# Designing a Minibinder for a Haloacid Dehalogenase-Like Hydrolase

Our target was a haloacid dehalogenase-like hydrolase from Pirellulaceae.

Target sequence: MERKRIIYIDVDDTLIRTFGTKQIPMTSCVDYVRRMHADGHTLYCWSRGGAEYSRDVAASLGIDECFLGFLPKPDVVLDDRGADLLDYCEFILPSNASNH

Starting binder: GRERIRAKARRELRELFRNFIDYVAEVGDDTEEDREAAKRTGRRDIRRQSPLSEEEIERLVDEALAEVEAEARRLQ

Predicted starting complex, target first:
């Protein structure tokens, strides 16, 4: 039995890159989202641009259905671990998505 | 070493540029400004992740884009 994980996926510079007026899909990251969803993991999409922005971009890429929810990235986090609150998490750079 | 850094940079640049080339081919809209924006993005990515000189970065970017463009032409 595989352990189901919670995975947060960023939008800008992760799922898309903006070149002038064009938003270009980053296929390795989009494929990562599809694979993780197919494997039964729970995914959330978040951005400094907000929850609605996150959802709209995911929809334009055809992967909004892979996410359980969409969130803004926080300005303030009230947490007893402070800056160490994510020490238990694995961090993956977009360039390594195809290897994960 | 430095060869491993260059190899990693080349792989990342090729992925970036393949996505760019595939997208502009799909939408049928390719401008020199967009091409230059893609190159600037590639240079920024490598500068942030490596100690490579600006000269090396520019060469790797130009080479990677040219390679991807050549590959796209072979599929026509």

Every structure here was predicted, and every binding outcome was computed from those models rather than measured.

## Round 1: Y23F

We began by removing the hydroxyl from Tyr23, in the binder's first helix. The starting design had no reliable docked position, so its contacts were unknown. Predicted binding stayed about the same. The variant also failed to settle, and the start remained the current lead.

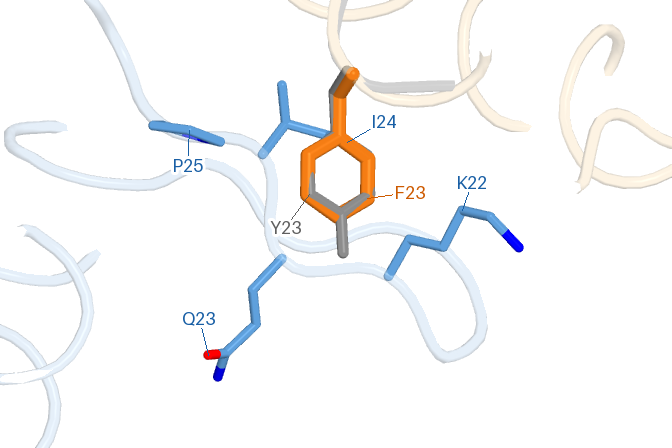
Y23F near target Lys22, Ile24 and Pro25, with the old side chain gray, the new one orange and target residues blue. Each close-up shows one of several predicted models, with close polar atoms joined by dashes; the description keeps to bonds found in a majority of the models.

## Round 2: N19D and T41S

Next, binder Asn19 in the first helix became aspartate, and Thr41 in the second became serine, neither having known contacts. This pair was predicted to bind far more tightly and became the current lead.

Now we had an interface. Asp19 lay against target Met26 and Thr27, hydrogen bonding to Thr27's backbone and side chain. Ser41 hydrogen bonded to target Arg17 and touched Phe19. Aspartate's strong hydrogen bond acceptors and serine's smaller size may both have helped, but we could not divide the credit.

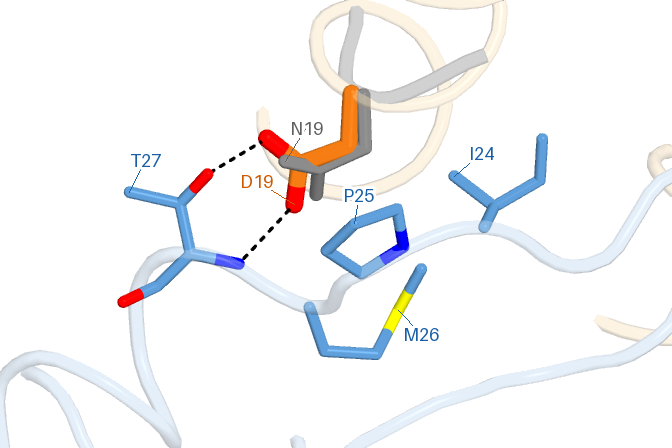
N19D beside target Met26 and Thr27.

## Round 3: K8T, D29Y and A38I

Binder Lys8 hydrogen bonded to target Asn96, loop residue Asp29 formed a salt bridge with target Lys22, and Ala38 touched target Phe19. With all three replaced, the design was predicted to bind much more weakly.

Ile38 still met Phe19, but Thr8 lost its hold, and Tyr29 traded the charge pair for packing and a backbone hydrogen bond. Binder Glu15, Arg48 and Gln49 lost contacts too, so the damage was probably spread out.

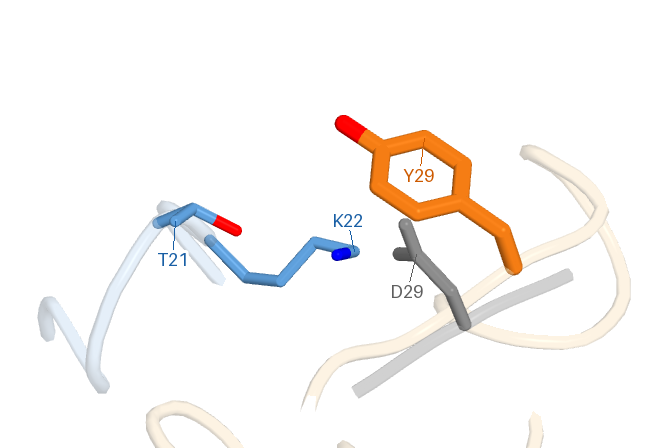
D29Y beside target Thr21 and Lys22.

## Round 4: E15F and D45M

Here two binder acids turned hydrophobic: Glu15, which hydrogen bonded to target Ser98, and Asp45, which paired with target Arg17. Predicted binding was far weaker.

The binder shifted, with Phe15 resting on target Arg17, Met26, Pro94 and Ser95, and Met45 finding no stable partner. Binder Asp19 picked up a salt bridge to Arg17, but the new arrangement apparently could not make up for the lost contacts.

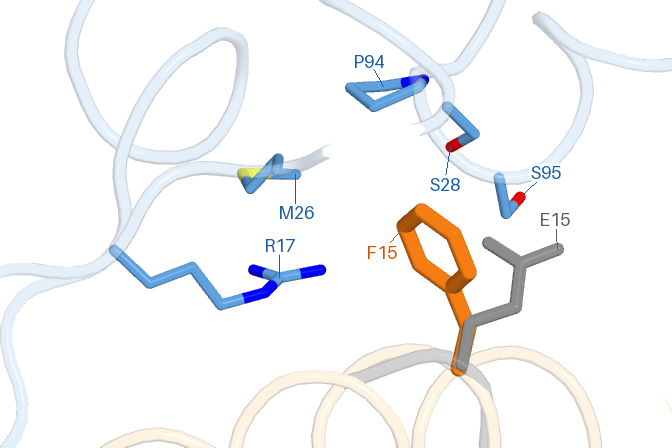
E15F near target Arg17, Met26, Pro94 and Ser95, with the old binder laid onto the new pose.

## Round 5: V27S, S41T and D45E

Binder Val27 leaned on target Lys22, while binder Ser41 and Asp45 both held target Arg17. The triple mutant was predicted to bind much more weakly and had no dependable placement. Larger side chains may have fitted poorly around Arg17, although losing valine's packing could also have mattered.

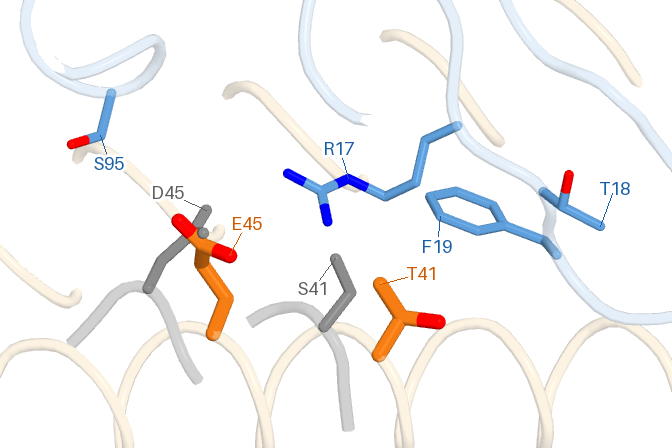
S41T and D45E near target Arg17, Phe19 and Ser95.

## Round 6: D29Q

What about neutralizing only binder Asp29, the charged partner of target Lys22? That variant was predicted to bind more weakly.

Gln29 only grazed the lysine, suggesting that the negative charge was useful. Elsewhere, binder Arg44 gained a salt bridge with target Asp13 but approached the positive target Arg17, which complicated the reading.

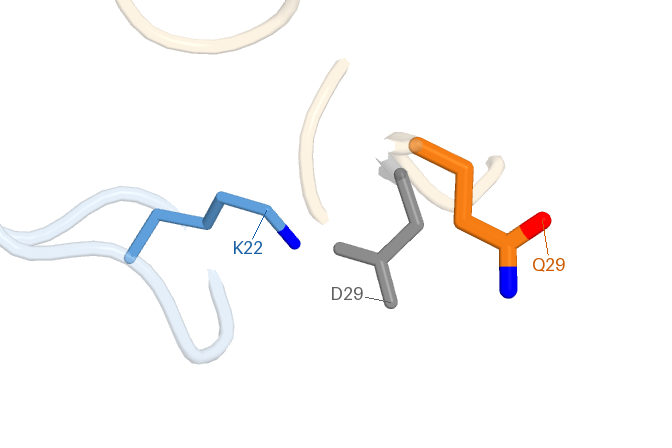
D29Q beside target Lys22.

## Round 7: D34S and R48H

In the binder's second helix, Asp34 hydrogen bonded to target Thr21 and paired with Lys22, while Arg48 rested on target Leu93. Modelled binding fell sharply, and no convincing complex emerged. Serine, short and neutral, probably could not do the acid's job, though histidine may have shared the blame.

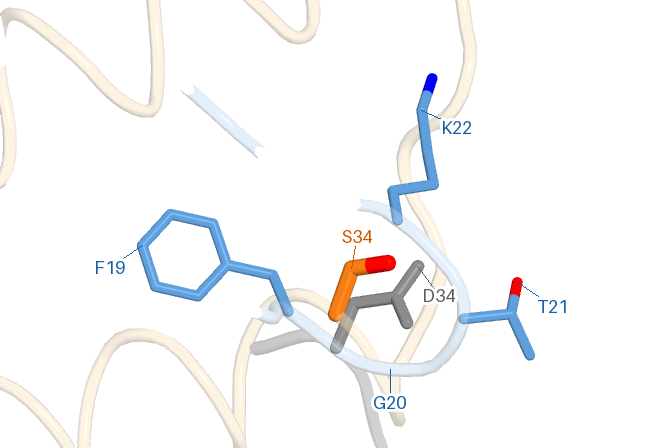
D34S near target Gly20, Thr21 and Lys22.

## Round 8: E12H and E33S

Binder Glu12 lay against target Ser95, and Glu33 just brushed target Gly20. Changing both gave a design predicted to bind far more weakly, with no settled position. Such modest original contacts did not explain so large a loss.

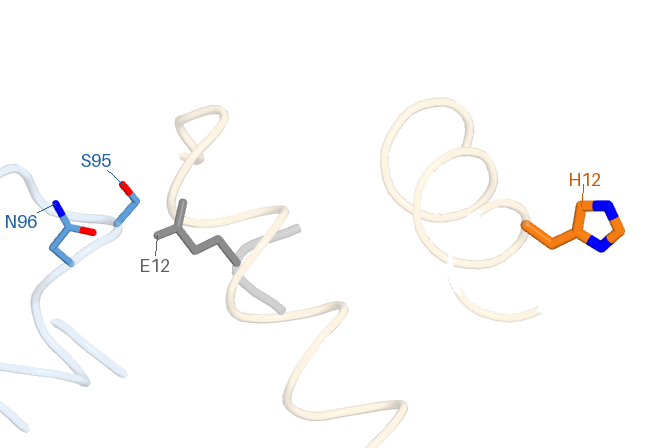
E12H near target Ser95 and Asn96, with the variant laid onto the earlier design's pose.

## Round 9: R48I

This time binder Arg48, the neighbor of target Leu93, changed alone. The isoleucine variant was predicted to bind much more weakly and could not be placed reliably. A hydrophobic side chain might seem a natural partner for leucine, but arginine's reach or charge apparently mattered, consistent with the earlier histidine variant.

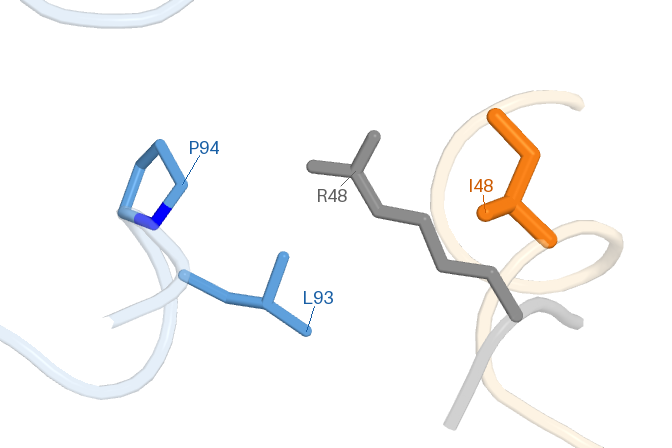
R48I beside target Leu93 and Pro94.

## Round 10: L16K and D34I

Binder Leu16 nestled among target Arg17, Phe19 and Met26, while Asp34 held target Thr21 and Lys22. Predicted binding was far weaker, and the docking became uncertain. Either mutation could have been responsible: one put positive charge in a largely hydrophobic spot beside an arginine, and the other removed a hydrogen bonding acid.

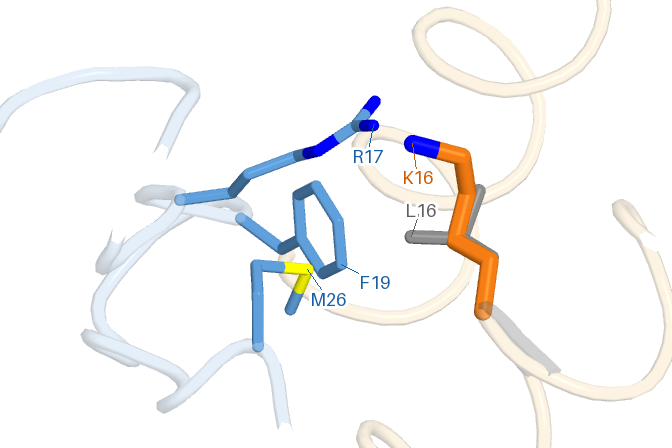
L16K near target Arg17, Phe19 and Met26, with the variant laid onto the earlier design's pose.

## Round 11: E12M

We came back to binder Glu12, which touched target Ser95. With methionine there, the design was predicted to bind more tightly, and E12M joined N19D and T41S in the current lead.

Met12 only skimmed target Ser95 and Asn96, so the contacts offered no clear reason for the gain.

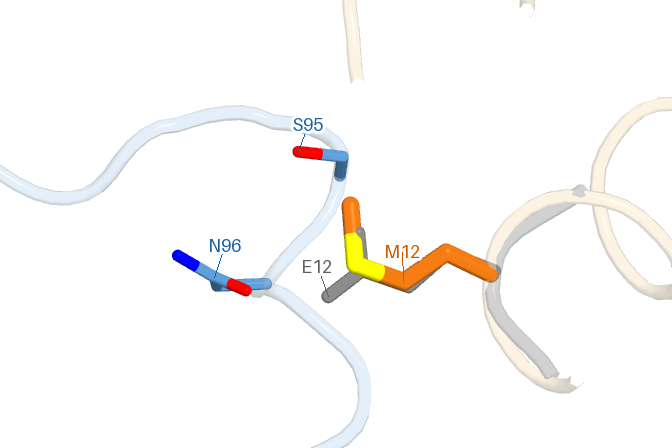
E12M beside target Ser95 and Asn96.

## Round 12: Y23F, V27I and S41T

Binder Tyr23 covered target Lys22, Ile24 and Pro25, Val27 touched that same lysine, and Ser41 hydrogen bonded to target Arg17. Together, the mutations were predicted to weaken binding greatly.

Phe23 and Ile27 kept their predecessors' partners. Thr41 still touched target Phe19 but lost the hydrogen bond, and binder Leu16 also let go of Arg17. That made threonine a plausible culprit, though it was not tested alone.

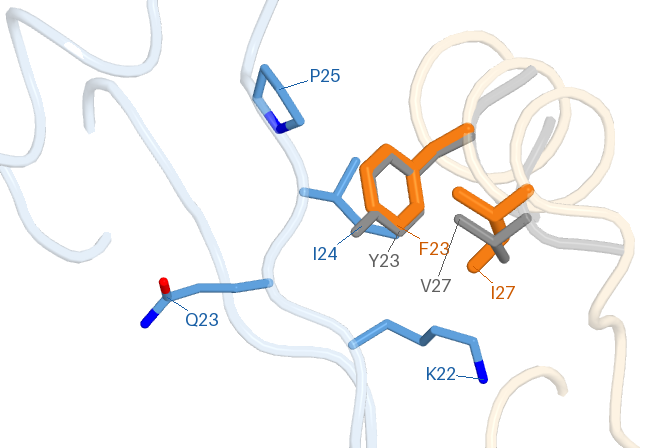
Y23F and V27I near target Lys22, Ile24 and Pro25.

## Round 13: M12I, Y23K and D45S

Binder Met12 sat lightly by target Ser95, Tyr23 spanned target Lys22, Ile24 and Pro25, and Asp45 paired with target Arg17. This variant was predicted to bind far more weakly.

Ile12 gained packing against Ser95, but Lys23 kept only Ile24, and Ser45 scarcely reached Arg17. Losing both the broad ring and the salt bridge likely outweighed any gain.

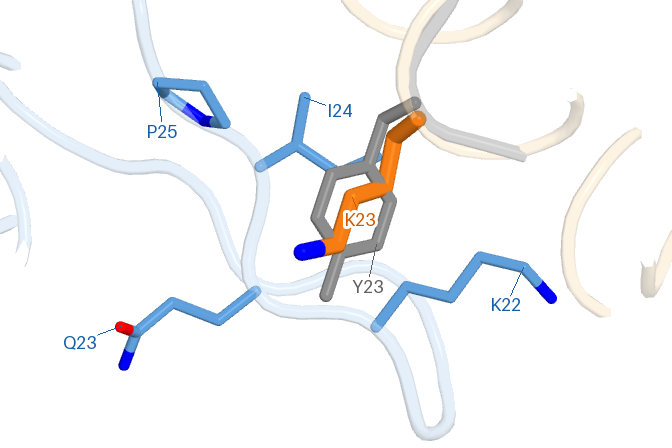
Y23K near target Lys22, Ile24 and Pro25.

## Round 14: D19R, D29Q and A38P

Binder Asp19 gripped target Thr27, Asp29 paired with target Lys22, and Ala38 met target Phe19. The prediction was for much weaker binding, without a trustworthy complex. Besides removing two acids, these mutations put proline inside the second helix, where it may have disrupted the backbone.

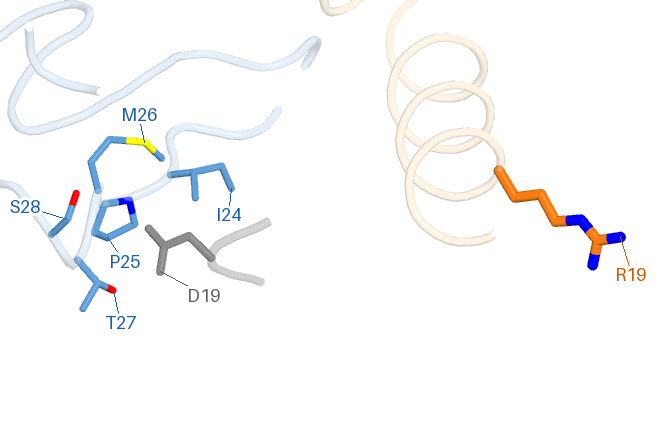
D19R near target Pro25, Met26 and Thr27, with the variant laid onto the earlier design's pose.

## Round 15: E15N, D29Q and D45E

Binder Glu15, Asp29 and Asp45 engaged target Ser98, Lys22 and Arg17, respectively. Their replacement left a design predicted to bind far more weakly, with no clear placement. Glu45 kept its charge, but its extra length, or the charges removed at the other positions, may have upset the fit.

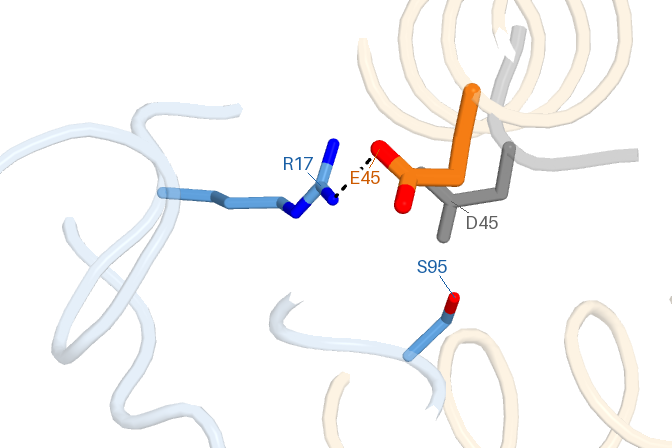
D45E beside target Arg17 and Ser95.

## Round 16: R11S

Arg11, in the binder's first helix, had no lasting contact with the target. The serine variant was predicted to bind about as tightly, so the current lead stood. Ser11 found no partner either, suggesting a tolerant position, although binder Asp34 lost its packing against target Lys22.

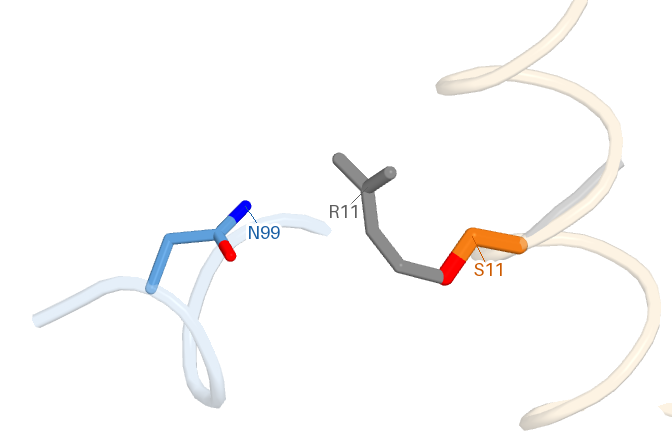
R11S near target Asn99.

## Round 17: F20Y, Y23F and D34E

Binder Phe20 rested on target Phe19 and Ile24, Tyr23 covered target Lys22, Ile24 and Pro25, and Asp34 held target Thr21 and Lys22. This combination was predicted to bind more tightly, and all three mutations entered the current lead.

Both rings kept their partners. Glu34 preserved the hydrogen bonds and salt bridge while adding packing against target Phe19 and Gly20, and binder Val24 and Asp29 gained contacts with Lys22. Glutamate's longer reach may have helped, but no variant isolated it.

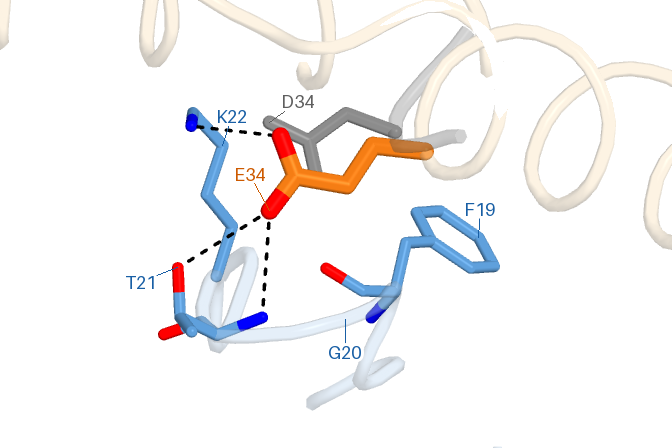
D34E beside target Phe19, Gly20, Thr21 and Lys22.

## Round 18: D19R and A37L

Binder Asp19 hydrogen bonded to target Thr27, and Ala37 touched target Phe19. With both enlarged, the design was predicted to bind much more weakly.

Leu37 still met Phe19, but Arg19 exchanged the Thr27 hydrogen bonds for bonding to the backbone of target Pro25. Binder Asp29 also lost its salt bridge. Both variants carrying D19R fared badly, hinting that this site preferred a short acid.

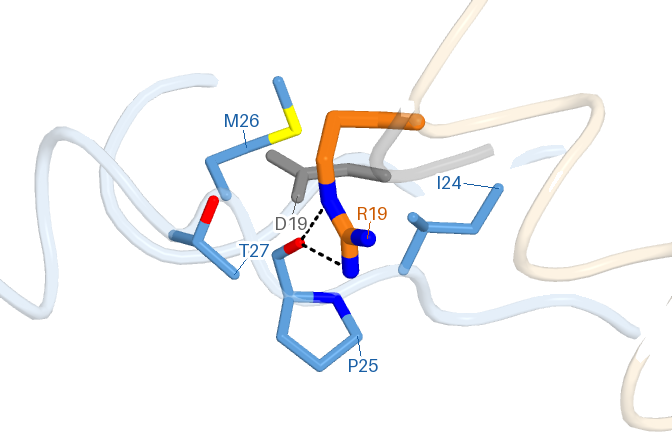
D19R near target Pro25, Met26 and Thr27.

## What the predictions favored

The best design came from round 17. It carried E12M, N19D, F20Y, Y23F, D34E and T41S, and was predicted to bind far more tightly than the start, with a confidently modelled interface.

Final binder: GRERIRAKARRMLRELFRDYIDFVAEVGDDTEEEREAAKRSGRRDIRRQSPLSEEEIERLVDEALAEVEAEARRLQ

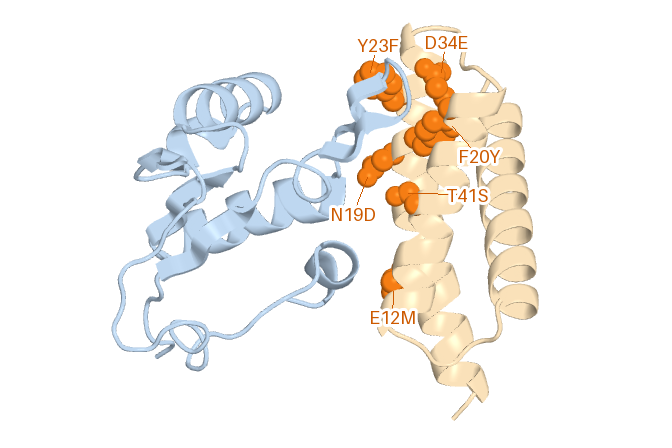
The whole final complex, with the target pale blue, the binder pale orange and side chains that differ from the start as orange spheres.

So what did this target want? The predictions favored well-placed acids on the binder: Asp19 at target Thr27, Asp29 and Glu34 around target Lys22, and Asp45 at target Arg17. Binder Leu16 and aromatic rings at positions 20 and 23 covered target Phe19, Ile24, Pro25 and Met26, while the small Ala37, Ala38 and Ser41 fitted against that phenylalanine. Binder Lys8, Glu15 and Gln49 added hydrogen bonds along the target helix bearing Ser95, Asn96 and Ser98.

Single mutations supported methionine at binder position 12, aspartate at 29 and arginine at 48, although neither Met12 nor Arg48 was a firm contact in the final model. Less certainly, because the mutations came in groups, the predictions argued against positive charge at 16, 19 or 23, threonine at 41, removing the acid at 34, and replacing Asp45, even with glutamate.